# Mutations in an antibody Fv against a KTSC domain-containing protein

The surface covered by the binder combined a helix, neighboring strands and their connecting loops, and was rich in aromatic residues and arginines. It belonged to a KTSC domain-containing protein from Thermomonosporaceae, of which the sequence shown may be a single domain. All structures and effects on binding described here were computed, and none was measured.

Target: MVLTPISSSHLLAAGYDSTTRTLSVQFKGGEIYQYFEVPGSIYEEMVRAQPHPWSAVNRTLRAGYAYRRLS

Starting Fv: VH: QVQLVQSGAEVKKPGSSVKVSCKASGGTFSDYAISWVRQAPGQGLEWMGGIFPLLGRINYAQKFQGRVTITADESTSTAYMELSSLRSEDTAVYYCARTDDFDDDDPTEQYSILGIWGQGTTVTVSS VL: QSALTQPASVSASPGQSITISCTGTSSDIGGGFLVSWYQQHPGKAPKLLIFDDNKRPSGVSHRFSGSKSGNTASLTISGLQAEDEADYYCASAVGPNTWVFGTGTKVTVL

A model of the two together, with the target as the first chain:
């Protein structure tokens, strides 16, 4: 899992693994969430939407995809 | 104030199909996933599948794969669930449910998973 | 598709507290998948009480709280009231694209 720093008021970092289709986000509180079966276009939208990447995709991620919280 | 209004009760014969509608009012229809959940008399809740219209994503529970078809019509803000080859065991109340809106003032923007439910549609399968 | 395991019933007197368990496995609840809880009165649609293990939607009483440890999530109802008599269901994803409800718990207020 590779997370890249991202310009955001909510996130510290985000990353996408195209092999597993897994989107990972790290919130400013340190918690990391993984979202499963996510198309890469959602991650691309996050990157394009800086400095507001979470606002751009959060409804989609939480509504349409299974997710888990790491540690 | 989003509401989900479902079509009326249905009585069906074994071997036929039923199509239940779920019309959303308020809010942007395509931005939310809609799930279908059923409950047989005296039984628990059972997830059947769901649709996310924005991305055209459809998921079915394995138990219903091949018998259930979930669709959406964005122009009418209506989702549909069709269950084919009906059996007496399919007698149940069928619910649609949707994720809730987020609070714009919350910096973490948390959503409720199934925060908004339709009133339910009773489907009775009898000979 | 496996259901999450809940006790079939729990009862207590008004004013007491009860806890309802929801047990999965190390690859779902124990692996970080988040739990929601639903209340259902007879003849009514379910109502969301708890999401993301321990968060309450606006308008849900603070008497309801959620927690999770290991493979088990718990719903606690403190200060039990007559209107809390209902069926309660947990729910979670149990894989990347598989969602399930728990077996359900009937709460009786004595």
């Amino acid at each position: 899992m590779v997370l890249t720093p991202i310009s955001s008021s909510h996130l510290l970092a985000a990353g996408y693994d195209s092999t597993t289709r897994t989107l990972s986000v790290q919130f400013k509180g340190g918690e990391i969430y993984q979202y499963f079966e996510v198309p890469g276009s959602i991650y691309e939208e996050m990157v394009r939407a800086q400095p507001h990447p979470w606002s751009a995709v959060n409804r989609t991620l939480r509504a349409g995809y299974a997710y888990r919280r790491l540690s | 104030q989003v509401q989900l209004v479902q079509s009326g009760a249905e009585v069906k014969k074994p071997g036929s199909s039923v199509k239940v509608s779920c019309k959303a009012s308020g809010g942007t229809f395509s931005d939310y996933a809609i799930s279908w959940v059923r409950q047989a008399p005296g039984q628990g809740l059972e997830w059947m599948g769901g649709i996310f219209p924005l991305l055209g994503r459809i998921n079915y529970a394995q138990k219903f794969q091949g018998r259930v078809t979930i669709t959406a019509d964005e122009s009418t803000s209506t989702a549909y669930m069709e269950l084919s080859s009906l059996r007496s065991e399919d007698t149940a109340v069928y619910y649609c449910a949707r994720t809730d809106d987020f609070d714009d003032d919350d910096p973490t923007e948390q959503y409720s998973i199934l925060g908004i439910w339709g009133q339910g549609t009773t489907v009775t399968v009898s000979s | 598709q496996s259901a999450l395991t809940q006790p079939a019933s729990v009862s207590a007197s008004p004013g007491q507290s009860i806890t309802i368990s929801c047990t999965g496995t190390s690859s779902d609840i124990g692996g970080g998948f988040l739990v929601s809880w639903y209340q259902q009165h007879p003849g009514k649609a379910p109502k969301l009480l708890i999401f993301d293990d321990n968060k309450r939607p606006s308008g849900v009483s603070h008497r309801f709280s959620g927690s999770k440890s290991g493979n088990t999530a718990s719903l606690t109802i403190s200060g039990l009231q007559a209107e809390d008599e209902a069926d309660y269901y947990c729910a979670s994803a149990v894989g990347p694209n598989t969602w399930v409800f728990g077996t359900g718990t009937k709460v009786t207020v004595l």

Numbering is sequential along each chain. Binder residues are labeled heavy or light, and residues with neither label belong to the target. Each step was compared with the baseline, the best design up to that point.

In the starting model, the heavy chain met the helical region around Arg59 to Gly64, while the light chain lay against Phe36 and the stretch from Ala66 to Arg69.

## CDR-H2 and CDR-L3

Step 1 changed heavy phenylalanine 52 to tyrosine, heavy leucine 54 to lysine and light glycine 95 to tyrosine, and was predicted to improve binding greatly. Heavy Phe52 had rested only on Gly64, whereas the tyrosine also lay against Thr60 and Tyr65 and hydrogen-bonded to the Thr60 backbone. Heavy Lys54 bonded to Thr60 too, where leucine had made no lasting contact. Light Gly95 had only grazed Ala66, but the tyrosine packed against Phe36 and hydrogen-bonded to Glu37. Each new side chain offered a polar group to a nearby partner, although their separate contributions were unresolved. All three entered the baseline.

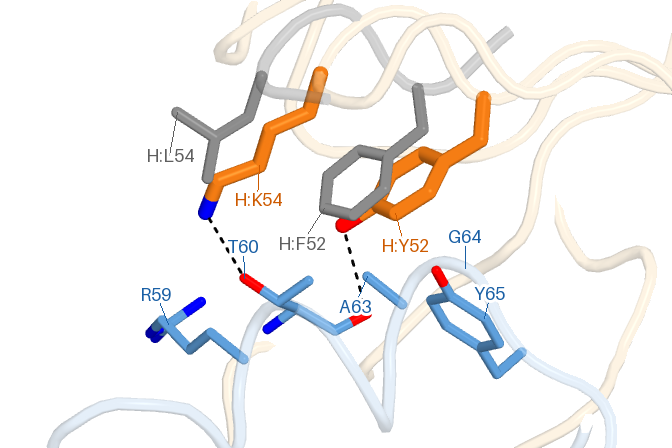
Heavy phenylalanine 52 to tyrosine and leucine 54 to lysine near Thr60, Gly64 and Tyr65, with old side chains gray, new ones orange and target residues blue. Dashes in these pictures mark polar contacts in a single prediction; some don't hold up in repeat predictions, and the text doesn't count them.

## CDR-H3 and CDR-L1

In step 2, heavy proline 107 to glutamine with light glycine 32 to glutamine scored below the baseline. The proline's backbone hydrogen bond to Trp54 gave way to glutamine contacts with His10. Light Gln32 kept the glycine's backbone pairing with Arg69 and also reached Leu70. Elsewhere, heavy Tyr32 and heavy Ala33 lost their contacts with Ala63, and heavy Tyr52 lost its bond to the Thr60 backbone. Neither mutation could be blamed individually, and both were discarded.

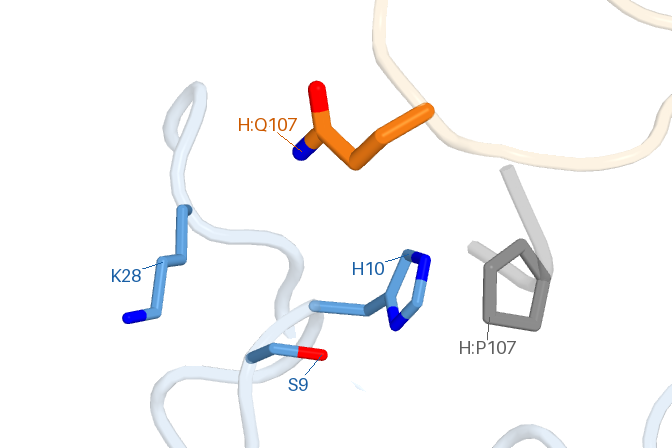
Heavy proline 107 to glutamine near Ser9, His10 and Lys28, with the old binder overlaid on the new pose.

Step 3, heavy aspartate 106 to glutamate, was predicted to destabilize the complex severely. The aspartate had made a backbone hydrogen bond to Arg62, while the glutamate merely brushed His10. Since the charge was unchanged, the extra methylene may have disturbed the shape of CDR-H3. Aspartate was retained.

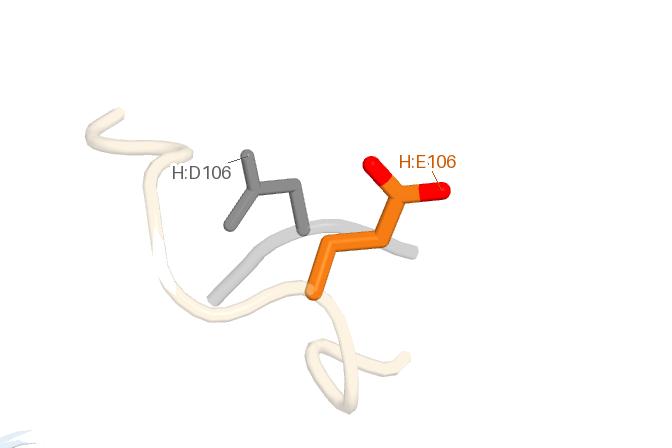
Heavy aspartate 106 to glutamate, with no target residue near enough to be drawn.

Light phenylalanine 33 to proline, in step 4, was computed to be highly unfavorable and was dropped. The aromatic ring had packed against Phe36, Tyr67 and Arg68. Proline held no consistent contact, and the binder shifted on the target. Removing a ring that bridged two strands probably cost an anchor, and proline may also have strained the loop.

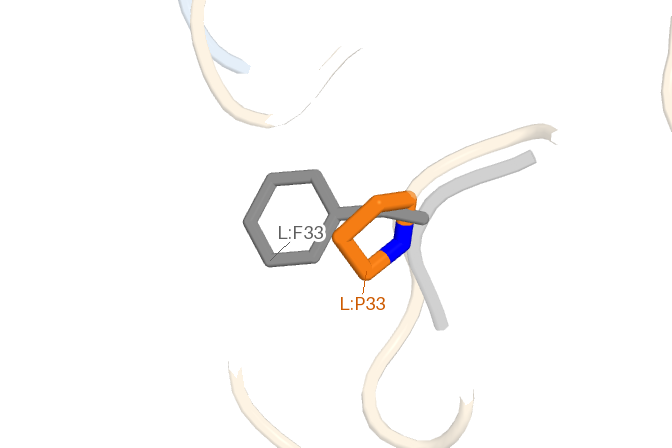
Light phenylalanine 33 to proline, with the old binder overlaid on the new pose and no target residue within drawing range.

Step 5 combined heavy serine 112 to glutamate with light phenylalanine 33 to leucine, and scored far below the baseline. Heavy Ser112 had sat against Tyr67, which the glutamate hardly reached. Light Leu33 only skimmed the three residues that phenylalanine had covered. Both mutations thus loosened the packing around Tyr67, and the pair was rejected.

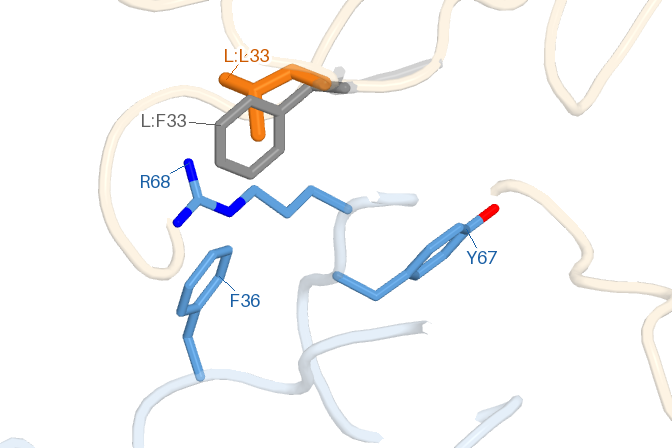
Light phenylalanine 33 to leucine beside Phe36, Tyr67 and Arg68.

Step 6 tested heavy serine 112 to glutamate alone, which was predicted to impair binding. This time the glutamate packed against Tyr67 as serine had, so the direct contact did not explain the loss. A longer, charged side chain may have been costly next to the ring. Serine stayed.

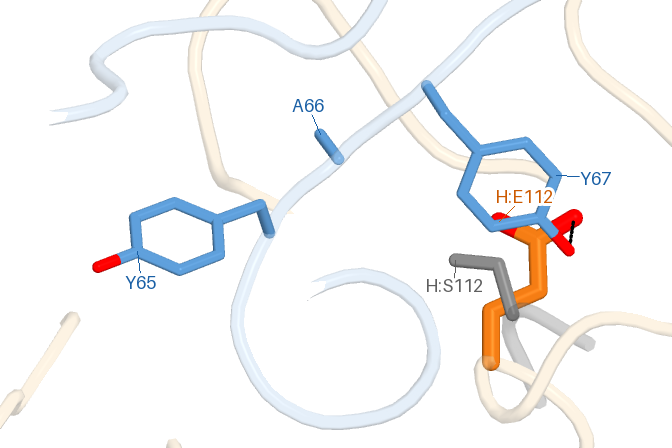
Heavy serine 112 to glutamate near Tyr65, Ala66 and Tyr67.

On its own in step 7, light phenylalanine 33 to leucine was predicted to impair binding strongly and was not kept. Leucine retained Arg68 but lost Phe36 and Tyr67. This mutation was therefore sufficient for a large loss like that of step 5, suggesting that the site needed a flat ring as well as hydrophobicity.

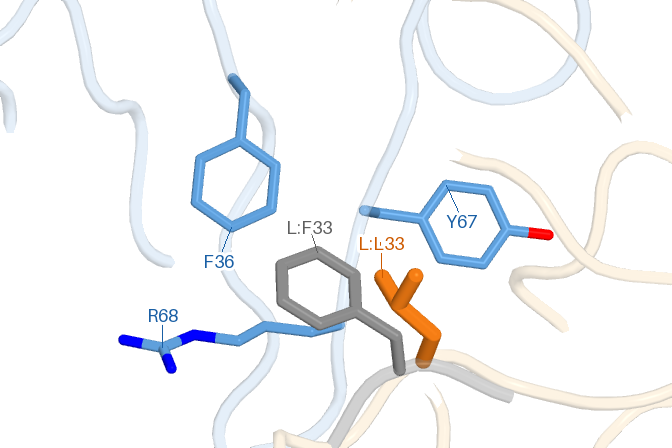
The single mutation light phenylalanine 33 to leucine, shown with Phe36, Tyr67 and Arg68.

Heavy proline 107 to tyrosine was computed to be unfavorable in step 8. Tyrosine leaned on His10, but the backbone bond to Trp54 disappeared, as it had with glutamine. Proline restricts the backbone and may have held the loop in position for that bond. It remained in the baseline.

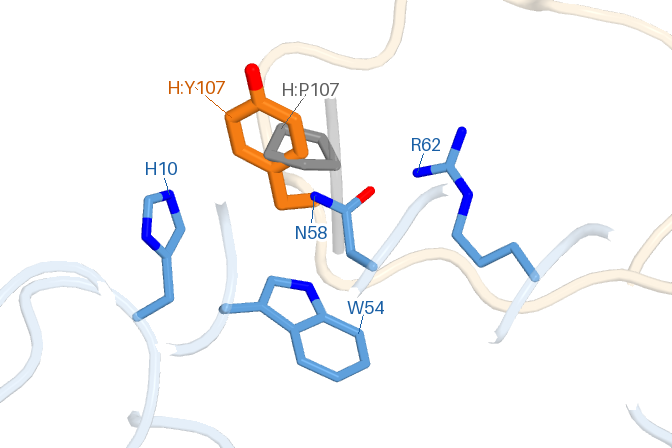
Heavy proline 107 to tyrosine among His10, Trp54, Asn58 and Arg62.

## CDR-H3 and its neighboring loops

Step 9, heavy isoleucine 113 to glycine, was predicted to stabilize the complex and became the baseline. Neither residue kept any contact with the target, so the effect was presumably indirect, perhaps through relieved crowding or freer backbone angles. Heavy Tyr32 gained a hydrogen bond to Arg59, and heavy Arg57 a salt bridge with Glu37. The contacts with Ala63 and the Thr60 backbone lost in step 2 had vanished in every intervening step, and did so here too. Their loss was thus a poor guide to the outcome.

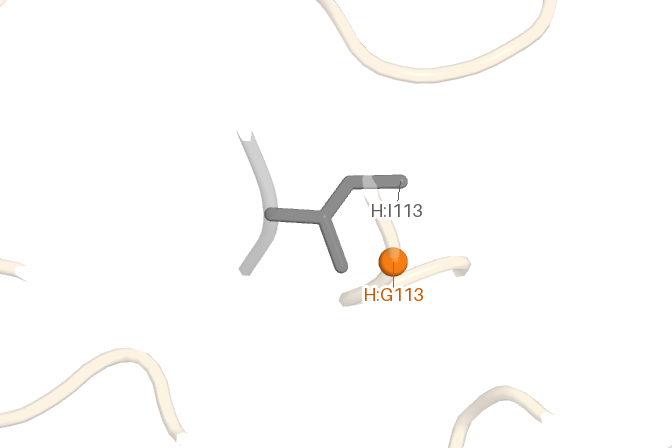
Heavy isoleucine 113 to glycine, with no target residue close enough to appear.

In step 10, heavy tyrosine 52 to phenylalanine, heavy phenylalanine 102 to proline and heavy glutamine 110 to arginine together scored about level with the baseline. The ring at heavy 52 still lay on Gly64, exchanging Ala63 for Thr60 and Tyr65. Heavy Pro102 gave up all of the phenylalanine's contacts with Arg59, Arg62 and Ala63. Heavy Arg110 kept Tyr33 and Tyr67 and added Phe27, but lost the glutamine's hydrogen bond to Tyr35. Gains and losses may have canceled, and the baseline was unchanged.

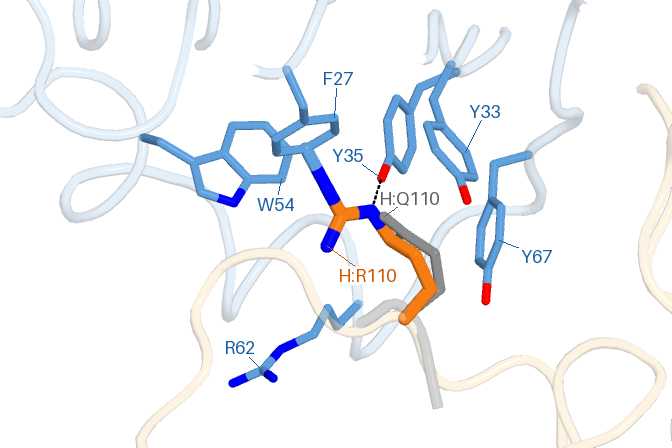
Heavy glutamine 110 to arginine amid Phe27, Tyr33, Tyr35, Trp54, Arg62 and Tyr67.

Step 11 reverted light tyrosine 95 to glycine and was predicted to destabilize the complex. Packing against Phe36 and Glu37 and the hydrogen bond to Glu37 were lost, leaving a glancing contact with Ala66. The salt bridge from heavy Arg57 to Glu37 also broke. This isolated one mutation from step 1 and supported a contribution from the tyrosine, which was kept.

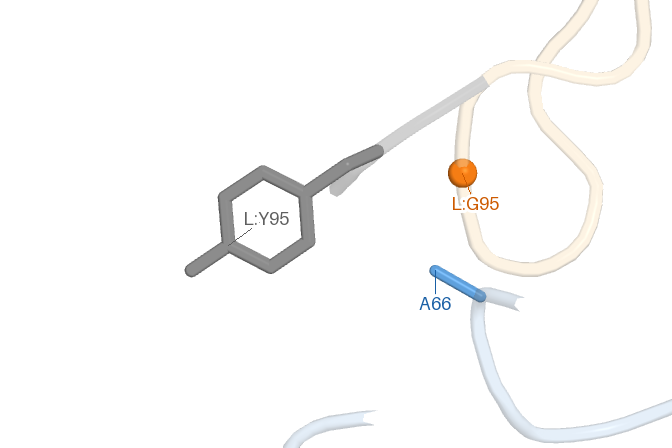
Light tyrosine 95 to glycine near Ala66, with the old binder overlaid on the new pose.

Heavy arginine 57 to leucine, heavy phenylalanine 102 to aspartate and heavy proline 107 to asparagine, combined in step 12, were computed to be very unfavorable. Heavy Leu57 rested on Gly64 but could form neither the arginine's bond to that backbone nor its salt bridge with Glu37. Heavy Asp102 lost the phenylalanine's hold on the helix. Heavy Asn107 bonded to His10, abandoning the proline's backbone bonds to Trp54 and Arg62. The penalty could not be divided among the three, and none was adopted.

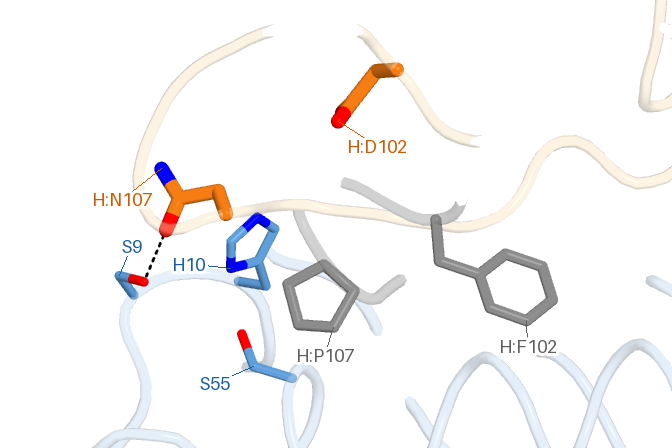
Heavy proline 107 to asparagine and phenylalanine 102 to aspartate, shown with Ser9, His10 and Ser55 and the old binder overlaid on the new pose.

Step 13, heavy serine 112 to threonine, was predicted to leave binding essentially unchanged. Both residues made only marginal contact with Tyr67. The position appeared to accept a small, neutral side chain more readily than glutamate, and serine was left in place.

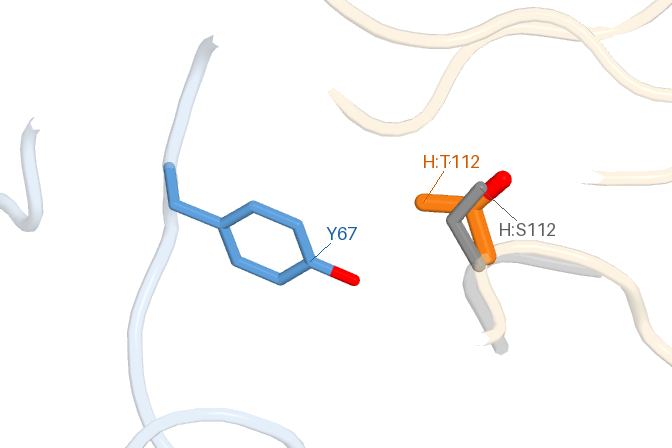
Heavy serine 112 to threonine beside Tyr67.

## CDR-L1 and the C-terminal strand

Step 14 changed light glycine 32 to isoleucine, light phenylalanine 33 to tryptophan and light leucine 34 to methionine, and scored far below the baseline. Light Ile32 touched Arg68 but lost the backbone pairing with Arg69. Light Trp33 left Phe36, Tyr67 and Arg68 for Ala66, and light Met34 met Tyr67 where leucine had met Arg69. The binder also moved as a whole. The bulkier loop probably no longer fitted the strand, though no single mutation was isolated. All were discarded.

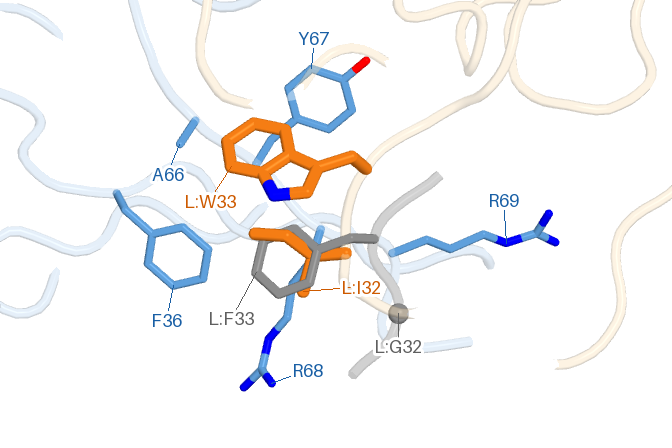
Light phenylalanine 33 to tryptophan and glycine 32 to isoleucine near Phe36 and the stretch from Ala66 to Arg69.

## The middle of CDR-H3 and CDR-L3

In step 15, heavy threonine 108 to serine with heavy glutamate 109 to glutamine was predicted to improve binding. Heavy Ser108 kept the packing against Phe27 and added a hydrogen bond to Glu31. Heavy Gln109 lost the glutamate's backbone bond to Arg62. Meanwhile, heavy Asp101 formed salt bridges with Arg59 and Arg62, heavy Phe102 stopped packing on the helix, and heavy Asp106 approached the like-charged Glu31. The new polar contacts apparently outweighed these costs, and the pair entered the baseline without either earning sole credit.

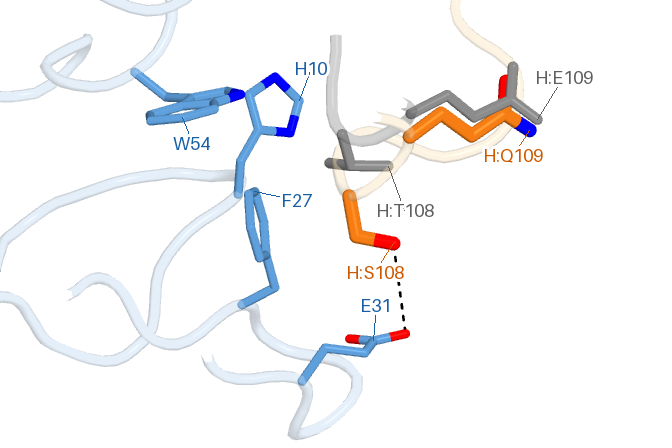
Heavy threonine 108 to serine and glutamate 109 to glutamine near His10, Phe27, Glu31 and Trp54.

Step 16, heavy glutamine 110 to tyrosine with light tyrosine 95 to tryptophan, was predicted to destabilize the complex markedly. The glutamine had packed against Tyr33, Arg62 and Tyr67 and hydrogen-bonded to Tyr35, whereas tyrosine made no stable contact. Light Trp95 still covered Phe36 and Glu37 but lacked the hydrogen bond. The links from heavy Asp101 to Arg62 and heavy Ser108 to Glu31 also broke. A rigid ring may have fitted poorly at heavy 110, but the mutations were not separated. Neither was kept.

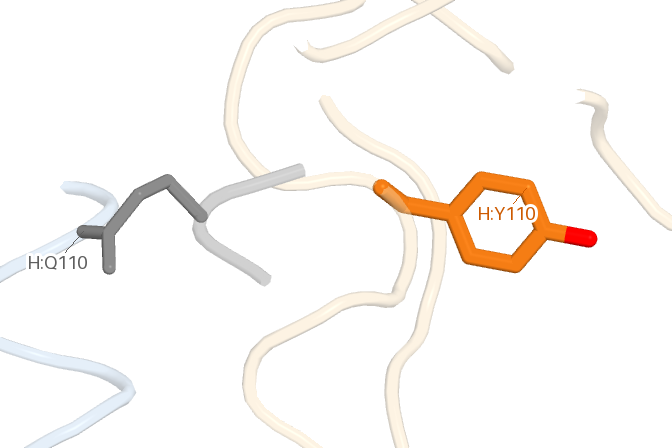
Heavy glutamine 110 to tyrosine, with the old binder overlaid on the new pose and no target residue near enough to show.

## The interface as a whole

The best design was that of step 15, which scored far above the start and had a confidently predicted interface. It carried heavy Tyr52, Lys54, Ser108, Gln109 and Gly113, together with light Tyr95.

Final Fv: VH: QVQLVQSGAEVKKPGSSVKVSCKASGGTFSDYAISWVRQAPGQGLEWMGGIYPKLGRINYAQKFQGRVTITADESTSTAYMELSSLRSEDTAVYYCARTDDFDDDDPSQQYSGLGIWGQGTTVTVSS VL: QSALTQPASVSASPGQSITISCTGTSSDIGGGFLVSWYQQHPGKAPKLLIFDDNKRPSGVSHRFSGSKSGNTASLTISGLQAEDEADYYCASAVYPNTWVFGTGTKVTVL

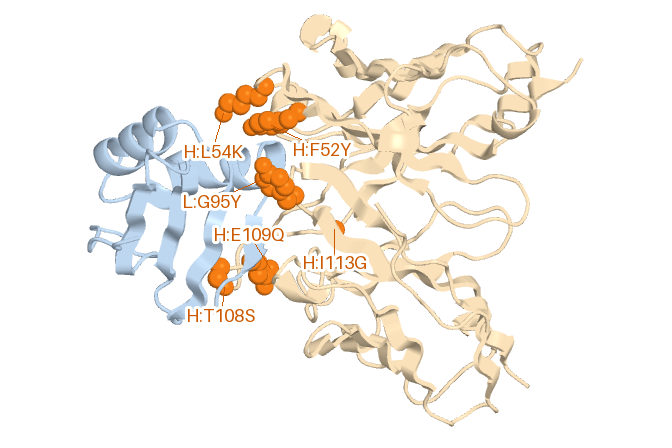
The final complex, with the target pale blue, the binder pale orange and side chains that differ from the start as orange spheres.

The predictions favored two aromatic anchors on the light chain: phenylalanine at 33, across Phe36, Tyr67 and Arg68, and tyrosine at 95, with its ring on Phe36 and a hydrogen bond to Glu37. Beside the first, light Gly32 paired with the Arg69 backbone.

On the heavy chain, the favored design placed a ring at 52 over Gly64 and polar or charged groups opposite matching partners: Lys54 at Thr60, Arg57 at Glu37, Asp101 at Arg59 and Arg62, and Ser108 at Glu31. These were not tested singly. Heavy 110 appeared to suit a long, flexible polar side chain among the target's aromatic rings. The rest of CDR-H3 was favored with aspartate at 106, proline at 107, serine or threonine at 112 and glycine at 113.

The predictions argued against replacing light Phe33, stripping the side chain from light 95, lengthening heavy Asp106, exchanging heavy Pro107 or placing glutamate at heavy 112. They also cautioned against enlarging several CDR-L1 residues at once.